# Side chains at the interface of a VapC20 minibinder

Our target is VapC20, the 23S rRNA-specific endonuclease of Mycobacterium tuberculosis.

Target sequence: MIFVDTSFWAALGNAGDARHGTAKRLWASKPPVVMTSNHVLGETWTLLNRRCGHRAAVAAAAIRLSTVVRVEHVTADLEEQAWEWLVRHDEREYSFVDATSFAVMRKKGIQNAYAFDGDFSAAGFVEVRPE

Starting binder sequence: SVNYKDADALADEVAKFNGDQLGEFAELINIFLGSPPRDKKEKKNVKELIKQLLKAADKKKKGEDASEPLEKIREILRQLQKEYQ

In silico complex, binder last:
């Protein structure tokens, strides 16, 4: 099982992103079923809408119709765990969405992520690359 | 019963796109939905979705009525939403 971060979705949806080619390779490498979250998809909408326009954000929203993407709903309990984690971790500028992603990954026993920012690696997860 | 609100909202928005925008959207749909491995039924639906987006794009660029491909796009999006549910 692989968790997909905003940085991956944004790279996939933006041909001008330096990571676009890498994202396409990982996505085409026949991932089994992947997981993301409602918080990640909300952040992805905001980022793609700002950087690439409404149509890119609308296309990313179609991820919610995919059978290969499980969208985890971040519960109030997971959000509370994210806040507790953020208060304790000042080694990097982790976002709230990152912390909710880490909480989901801990709950589901997921170690591997499609992510590009180094935040998941710094938090002790594996940022997967091609091969 | 199945709620088609997401599929219909997407179809309504796609219907507003001009021909160039539909072409660009078809490329993004291929990237997000067309690249990953899928079962045979879903793969066929996504391939047909892209085909109808390109057909609608061509019709709008030529100033022709795109109602037929746009309605097929709605039907395919509803089918994808039904199967995902």
């Amino acid at each position: 099982m692989i968790f997909v971060d905003t940085s991956f979705w944004a790279a996939l949806g933006n041909a001008g992103d330096a990571r676009h080619g890498t994202a396409k390779r990982l996505w085409a490498s026949k991932p089994p079923v992947v997981m993301t979250s409602n918080h990640v998809l909300g952040e992805t909408w905001t980022l793609l809408n700002r950087r690439c326009g409404h149509r890119a954000a609308v296309a990313a929203a179609a991820i919610r119709l995919s059978t290969v993407v499980r969208v985890e709903h971040v519960t109030a309990d997971l959000e509370e765990q994210a806040w507790e984690w953020l208060v304790r971790h000042d080694e990097r500028e982790y976002s709230f969405v990152d912390a909710t992603s880490f909480a989901v990954m801990r709950k589901k026993g997921i170690q591997n992520a499609y992510a590009f920012d180094g935040d998941f690696s710094a938090a002790g997860f594996v940022e997967v690359r091609p091969e | 019963s199945v709620n088609y609100k997401d599929a219909d909202a997407l179809a309504d928005e796609v219907a507003k796109f001009n021909g160039d925008q539909l072409g660009e959207f078809a490329e993004l749909i291929n990237i997000f939905l067309g690249s990953p491995p899928r079962d045979k039924k879903e793969k066929k639906n996504v391939k047909e979705l892209i085909k109808q987006l390109l057909k609608a794009a061509d019709k709008k660029k030529k100033g022709e009525d795109a109602s037929e491909p746009l309605e097929k796009i709605r039907e395919i999006l509803r089918q994808l939403q039904k199967e995902y549910q």

All the structures and binding outcomes here are computed, and none has been checked by experiment.

## Around target Arg64 and Leu65

We begin with Leu33Tyr/Tyr84Gln, which is predicted to impair binding relative to the starting design, our baseline. Binder Tyr33 adds hydrogen bonds to the target backbone, while Gln84, in helix 4, gives up the old ring's packing against target Ser66 and Thr67. Gln84 also finds a backbone hydrogen bond, but these additions apparently fall short.

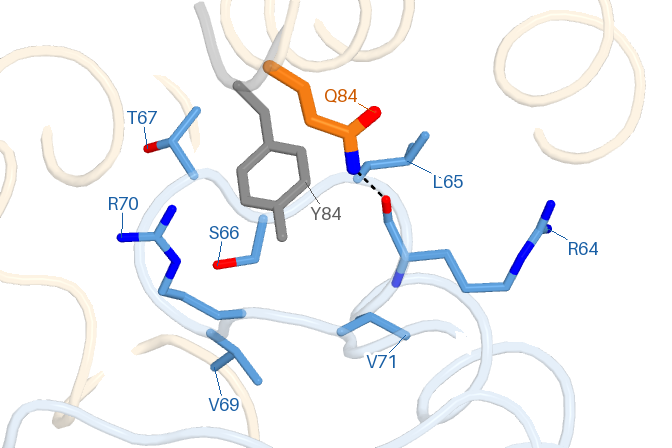
Tyr84Gln beside target Arg64 to Thr67, with the old side chain in gray, the new one in orange and target residues in blue. Only one of the repeated predictions is pictured each time, with dashes for its possible hydrogen bonds; the text counts only contacts that most of the models share.

Asp6Glu/Gln21Lys/Leu80Trp gives a large predicted loss. Binder Glu6 keeps the salt bridge to target Arg64, and Trp80 settles against target Leu65, so the contacts offer no clear cause. One possibility is repulsion between the new lysine and target Arg55.

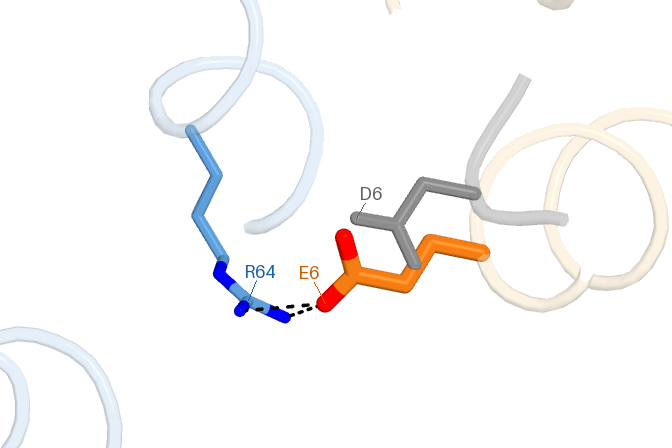
Asp6Glu next to target Arg64.

## The target's Trp9 pocket and its surroundings

With Phe32Val/Pro37Met, predicted binding is much weaker, and no reliable complex emerges. In the baseline, Phe32 of helix 2 sits among target Trp9, Leu12, Gly13, Ala59, Ala60 and Ile63. Valine may underfill this nonpolar pocket, though the loss of the loop proline could also matter.

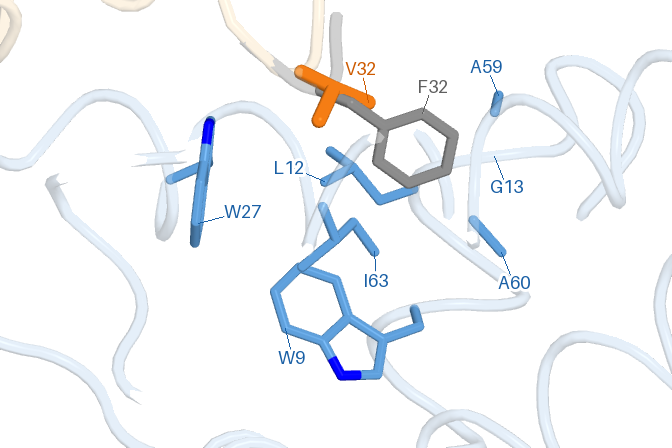
Phe32Val with target Trp9, Leu12, Ala59 and Ile63.

Gln21Trp/Tyr84Gln leaves predicted binding about the same, and we keep the baseline. Binder Trp21 still lies against target Arg55, while Gln84 hydrogen-bonds to the backbone of target Arg64 and Ser66. Because glutamine is tolerated here, we might suspect Leu33Tyr in our first candidate.

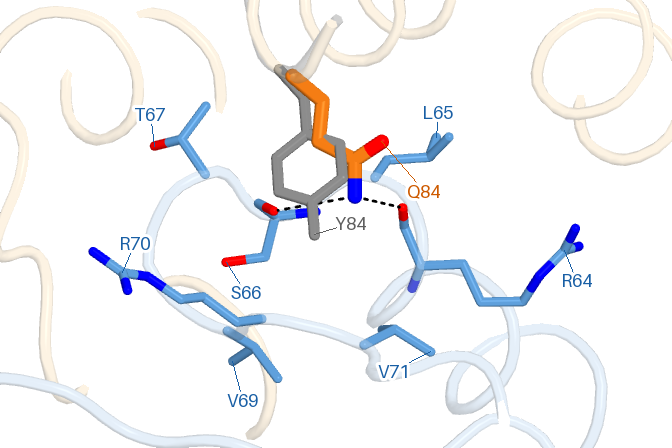
Tyr84Gln alongside target Arg64, Leu65, Ser66 and Thr67.

Arg38Leu/Tyr84Phe is computed to be neutral and is set aside. The binder's loop trades a hydrogen bond to target Ser66 for nonpolar contact with Val68, while binder Phe84 only grazes the surface. These changes may offset each other.

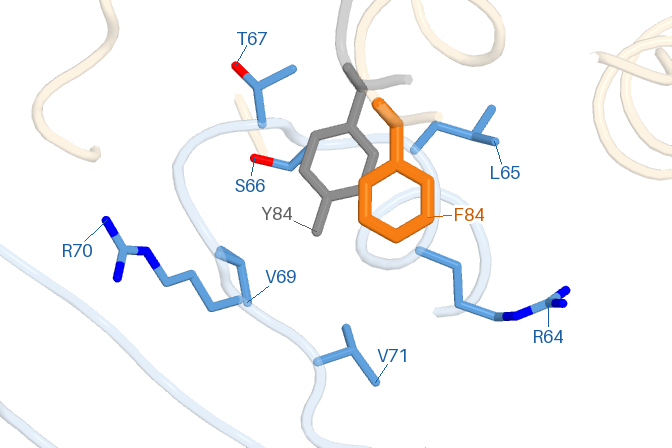
Tyr84Phe near the target stretch from Arg64 to Thr67.

Next, Phe17Trp/Phe25Met/Phe32Tyr is computed to be unfavorable. All three binder positions keep their partners, and Tyr32 adds hydrogen bonds to the backbone of target Trp9 and Gly13. Burying a hydroxyl or replacing a ring with flexible methionine may carry a cost, but we cannot separate the effects.

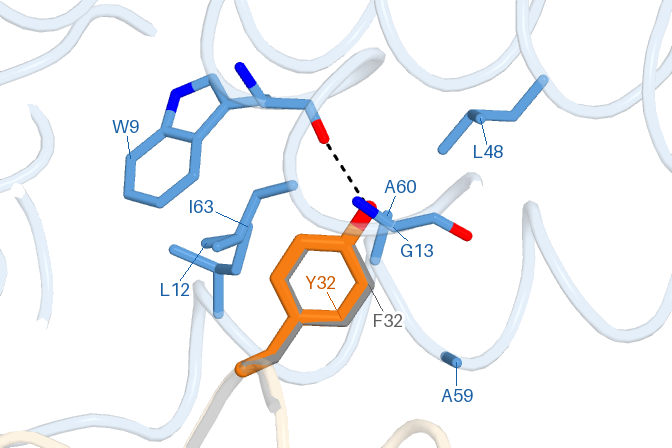
Phe32Tyr among target Trp9, Leu12, Gly13 and Ile63.

Asp6Glu/Pro36Val/Arg38Met brings a predicted loss. Binder Glu6 and Val36 preserve the earlier contacts, while Met38 exchanges the hydrogen bond to target Ser66 for packing against Val68. Leucine makes that same exchange in a neutral candidate, so the longer acid or a loop loosened by losing proline seems the likelier cause.

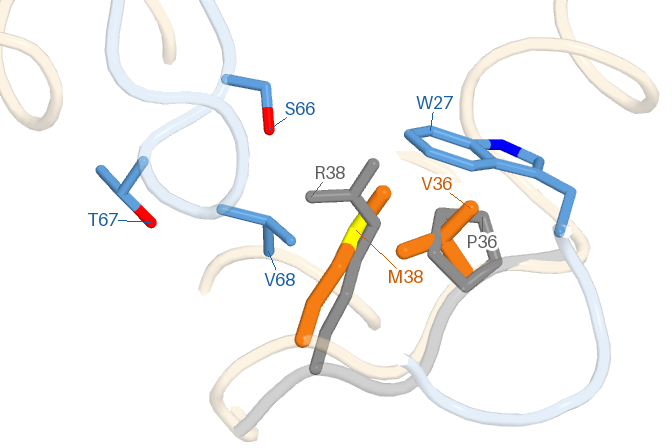
Pro36Val/Arg38Met with target Trp27, Ser66, Thr67 and Val68.

Glu24Ala/Phe32Leu is predicted to impair binding severely, leaving the binder's placement uncertain. It removes the acid that pairs with target Arg55 and shrinks the side chain in the Trp9 pocket. Weakening both attachments of helix 2 together may be too much.

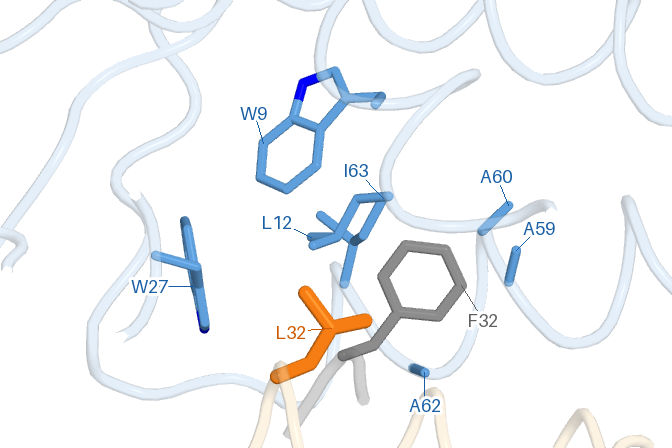
Phe32Leu with target Trp9, Leu12, Trp27 and Ile63.

For Phe17Asp/Pro36Phe/Gln81Phe, we see a large predicted loss, with no dependable pose to inspect. In the baseline, these positions rest against target Arg55, Trp27 and Val68, and Leu65, respectively. Removing one ring and adding bulk elsewhere could disturb any of those areas.

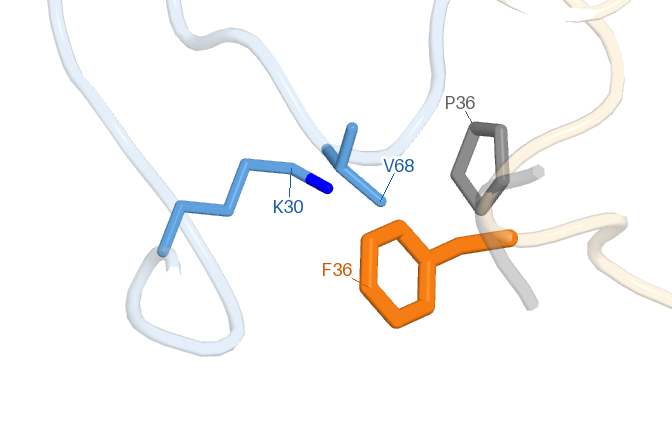
Pro36Phe near target Kys30 and Val68, with the old binder overlaid on the new pose.

## The target's Val58 helix and Thr67 loop

Leu10Ile/Ser35Glu yields a slight predicted gain and becomes the baseline. Binder Ile10, in helix 1, stays against target Val58 and Ala62, while Glu35 has no lasting partner. Nearby, binder Pro36 picks up target Ala28 and Lys30, so a small shift of the loop may contribute.

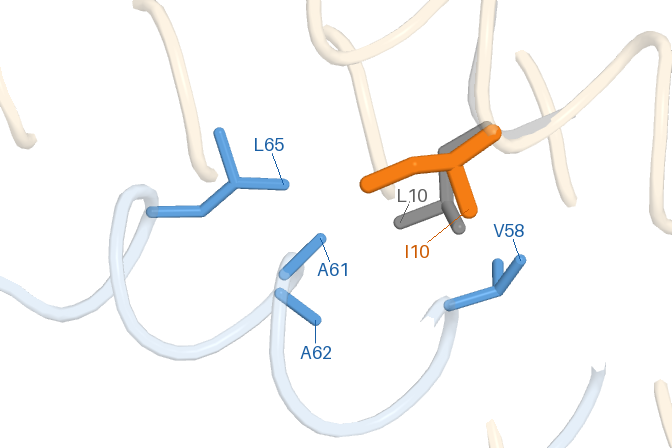
Leu10Ile facing target Val58, Ala61, Ala62 and Leu65.

With Glu13Asp/Leu28Tyr/Glu42Gln, predicted binding is slightly stronger, and we carry all three substitutions forward. Binder Gln42, in helix 3, retains the hydrogen bonds to target Ser66 and Thr67, suggesting that they need no charge. Binder Asp13 draws back from target His54, and Tyr28 stays on target Ala56 and Ala59. New packing of binder Glu24 and Phe25 against target Arg55 may help.

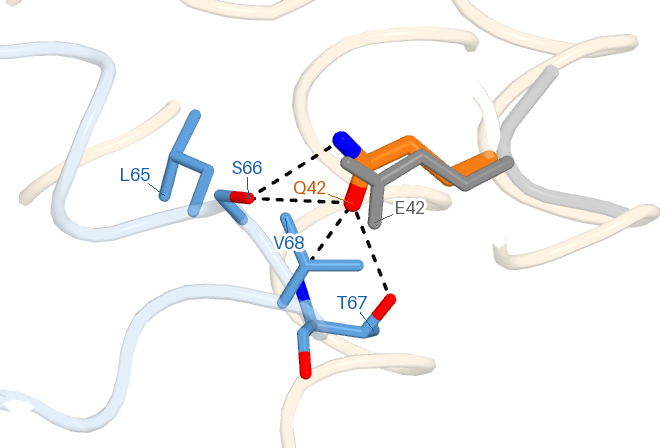
Glu42Gln beside target Ser66 and Thr67.

Gln21Tyr/Gln42Tyr is computed to be strongly unfavorable. Binder Tyr42 touches target Thr67 but loses glutamine's hydrogen bonds, and Tyr21 hardly reaches target Arg55. The salt bridge from binder Asp6 to target Arg64 also disappears, which suggests a wider disturbance of the fit.

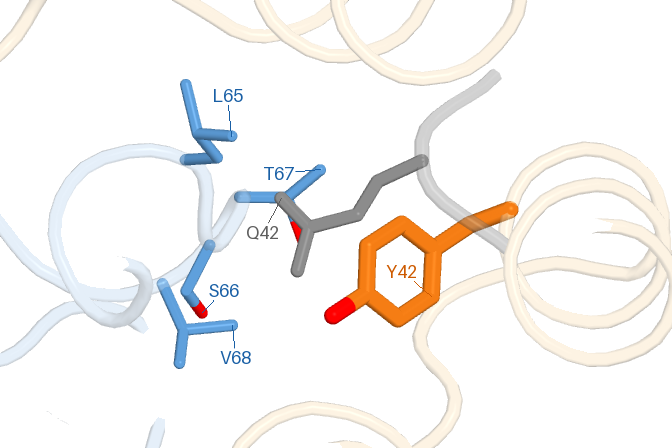
Gln42Tyr alongside target Leu65 to Val68.

## From target Arg55 to Val69

Asp13Asn/Glu24Gln/Phe25Ile makes predicted binding far weaker, and no trustworthy bound arrangement appears. Binder Gln24 lacks the charge for a salt bridge to target Arg55, and isoleucine replaces a ring that spans target Arg55, Val58 and Ala59. Both are plausible costs, though neither is isolated.

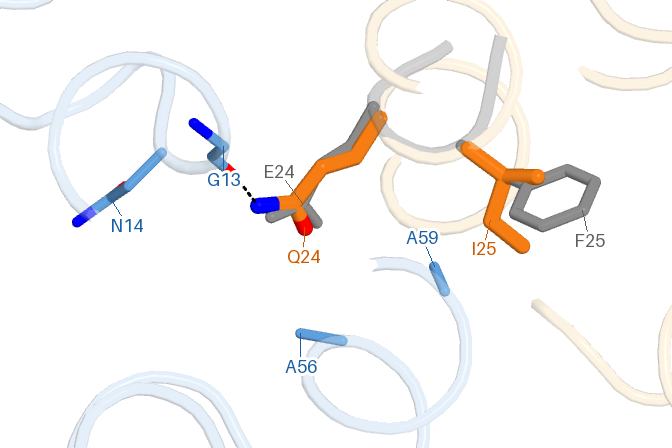
Glu24Gln/Phe25Ile near target Gly13, Asn14, Ala56 and Ala59, with the old binder superimposed on the new pose.

Tyr28Glu/Tyr84Lys is predicted to improve binding and gives us a new baseline. Binder Glu28 forms a salt bridge with target Arg55 while still touching Ala56 and Ala59. Binder Lys84 lies along target Arg64, Leu65 and Ser66 and hydrogen-bonds to the backbone of Ser66 and Val69. Each offers a carbon stem for packing and a charged tip for polar partners, so either or both may contribute.

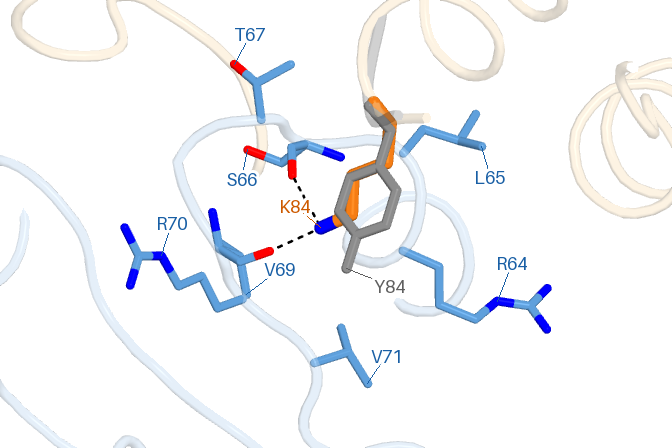
Tyr84Lys with target Arg64, Leu65, Ser66 and Val69.

Asp6Phe/Phe32Leu produces essentially no predicted change, so the baseline stands. Binder Leu32 keeps only target Leu12 and Ala59 in the pocket, while Phe6 replaces a salt bridge with packing against target Ala61, Arg64 and Leu65. Leucine is therefore tolerated in this setting, perhaps because the binder's Phe6, or its acids at 24 and 28, compensate.

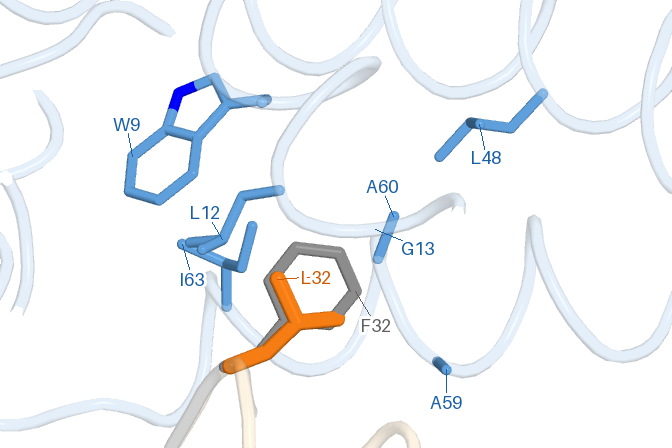
Phe32Leu among target Trp9, Leu12, Ala59 and Ile63.

Phe25Ile/Gln42Asp comes out as a large predicted loss. Binder Ile25 no longer reaches target Val58 or Ala59, and the shorter Asp42 holds target Thr67 but loses Ser66. Binder Glu28 also loses its salt bridge. Side-chain reach may matter at both substituted positions.

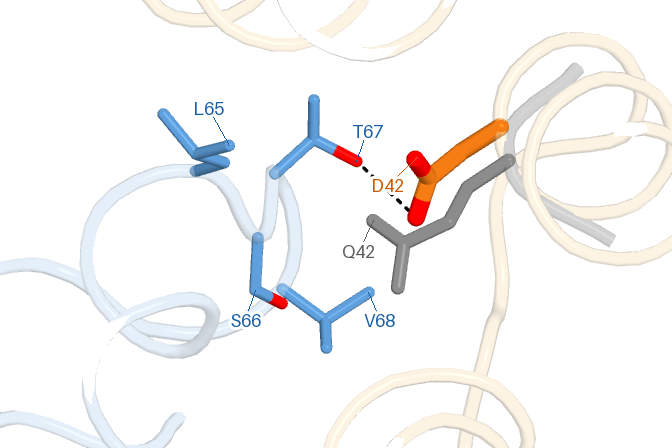
Gln42Asp next to target Ser66 and Thr67.

Under Ile29Val/Pro37Gly, predicted binding is roughly unchanged, and neither substitution is kept. Binder position 29 only brushes target Ala59 and Ala62 with either side chain, and position 37 makes no persistent contact. There seems to be little here to gain or lose.

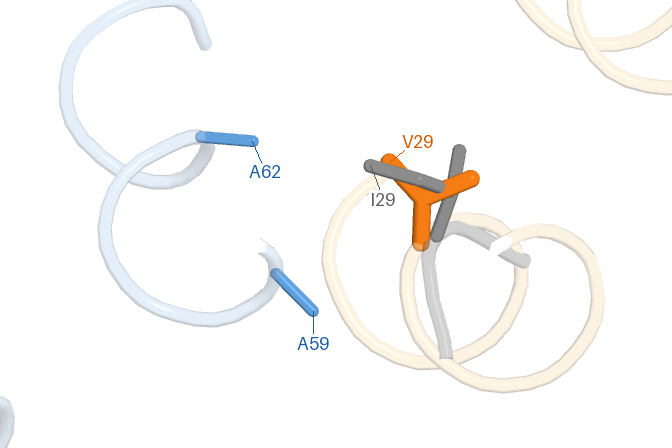
Ile29Val opposite target Ala59 and Ala62.

## The interface as a whole

Our best design carries Leu10Ile/Glu13Asp/Leu28Glu/Ser35Glu/Glu42Gln/Tyr84Lys, and its predicted binding is far stronger than that of the starting binder.

Its sequence is: SVNYKDADAIADDVAKFNGDQLGEFAEEINIFLGEPPRDKKQKKNVKELIKQLLKAADKKKKGEDASEPLEKIREILRQLQKEKQ

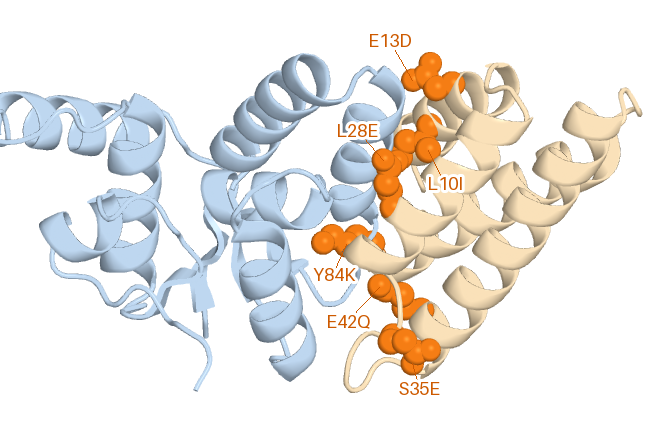
The whole complex, with the target in pale blue, the binder in pale orange and side chains that differ from the start as orange spheres.

So what does VapC20 want from a binder? The predictions favor a nonpolar center, with binder Phe25 over target Val58 and Ala59, Phe32 in the target's Trp9 pocket, and aliphatic side chains at binder positions 10 and 33 against target Ala62.

Around that center, they favor glutamates at binder positions 24 and 28 to pair with target Arg55, a glutamine at 42 long enough to hydrogen-bond with target Ser66 and Thr67, and a lysine at 84 that both packs and reaches the target backbone. Binder Asp6 supplies a salt bridge to target Arg64, although a ring is tolerated there in one combination.

Because the substitutions come in groups, these individual preferences remain inferences. With that caution, the predictions argue against isoleucine at binder position 25, removing the charge at 24, and either a short acid or a bulky ring at 42. They also disfavor shrinking binder Phe32 without support elsewhere, and adding hydrogen bonds at the expense of existing packing.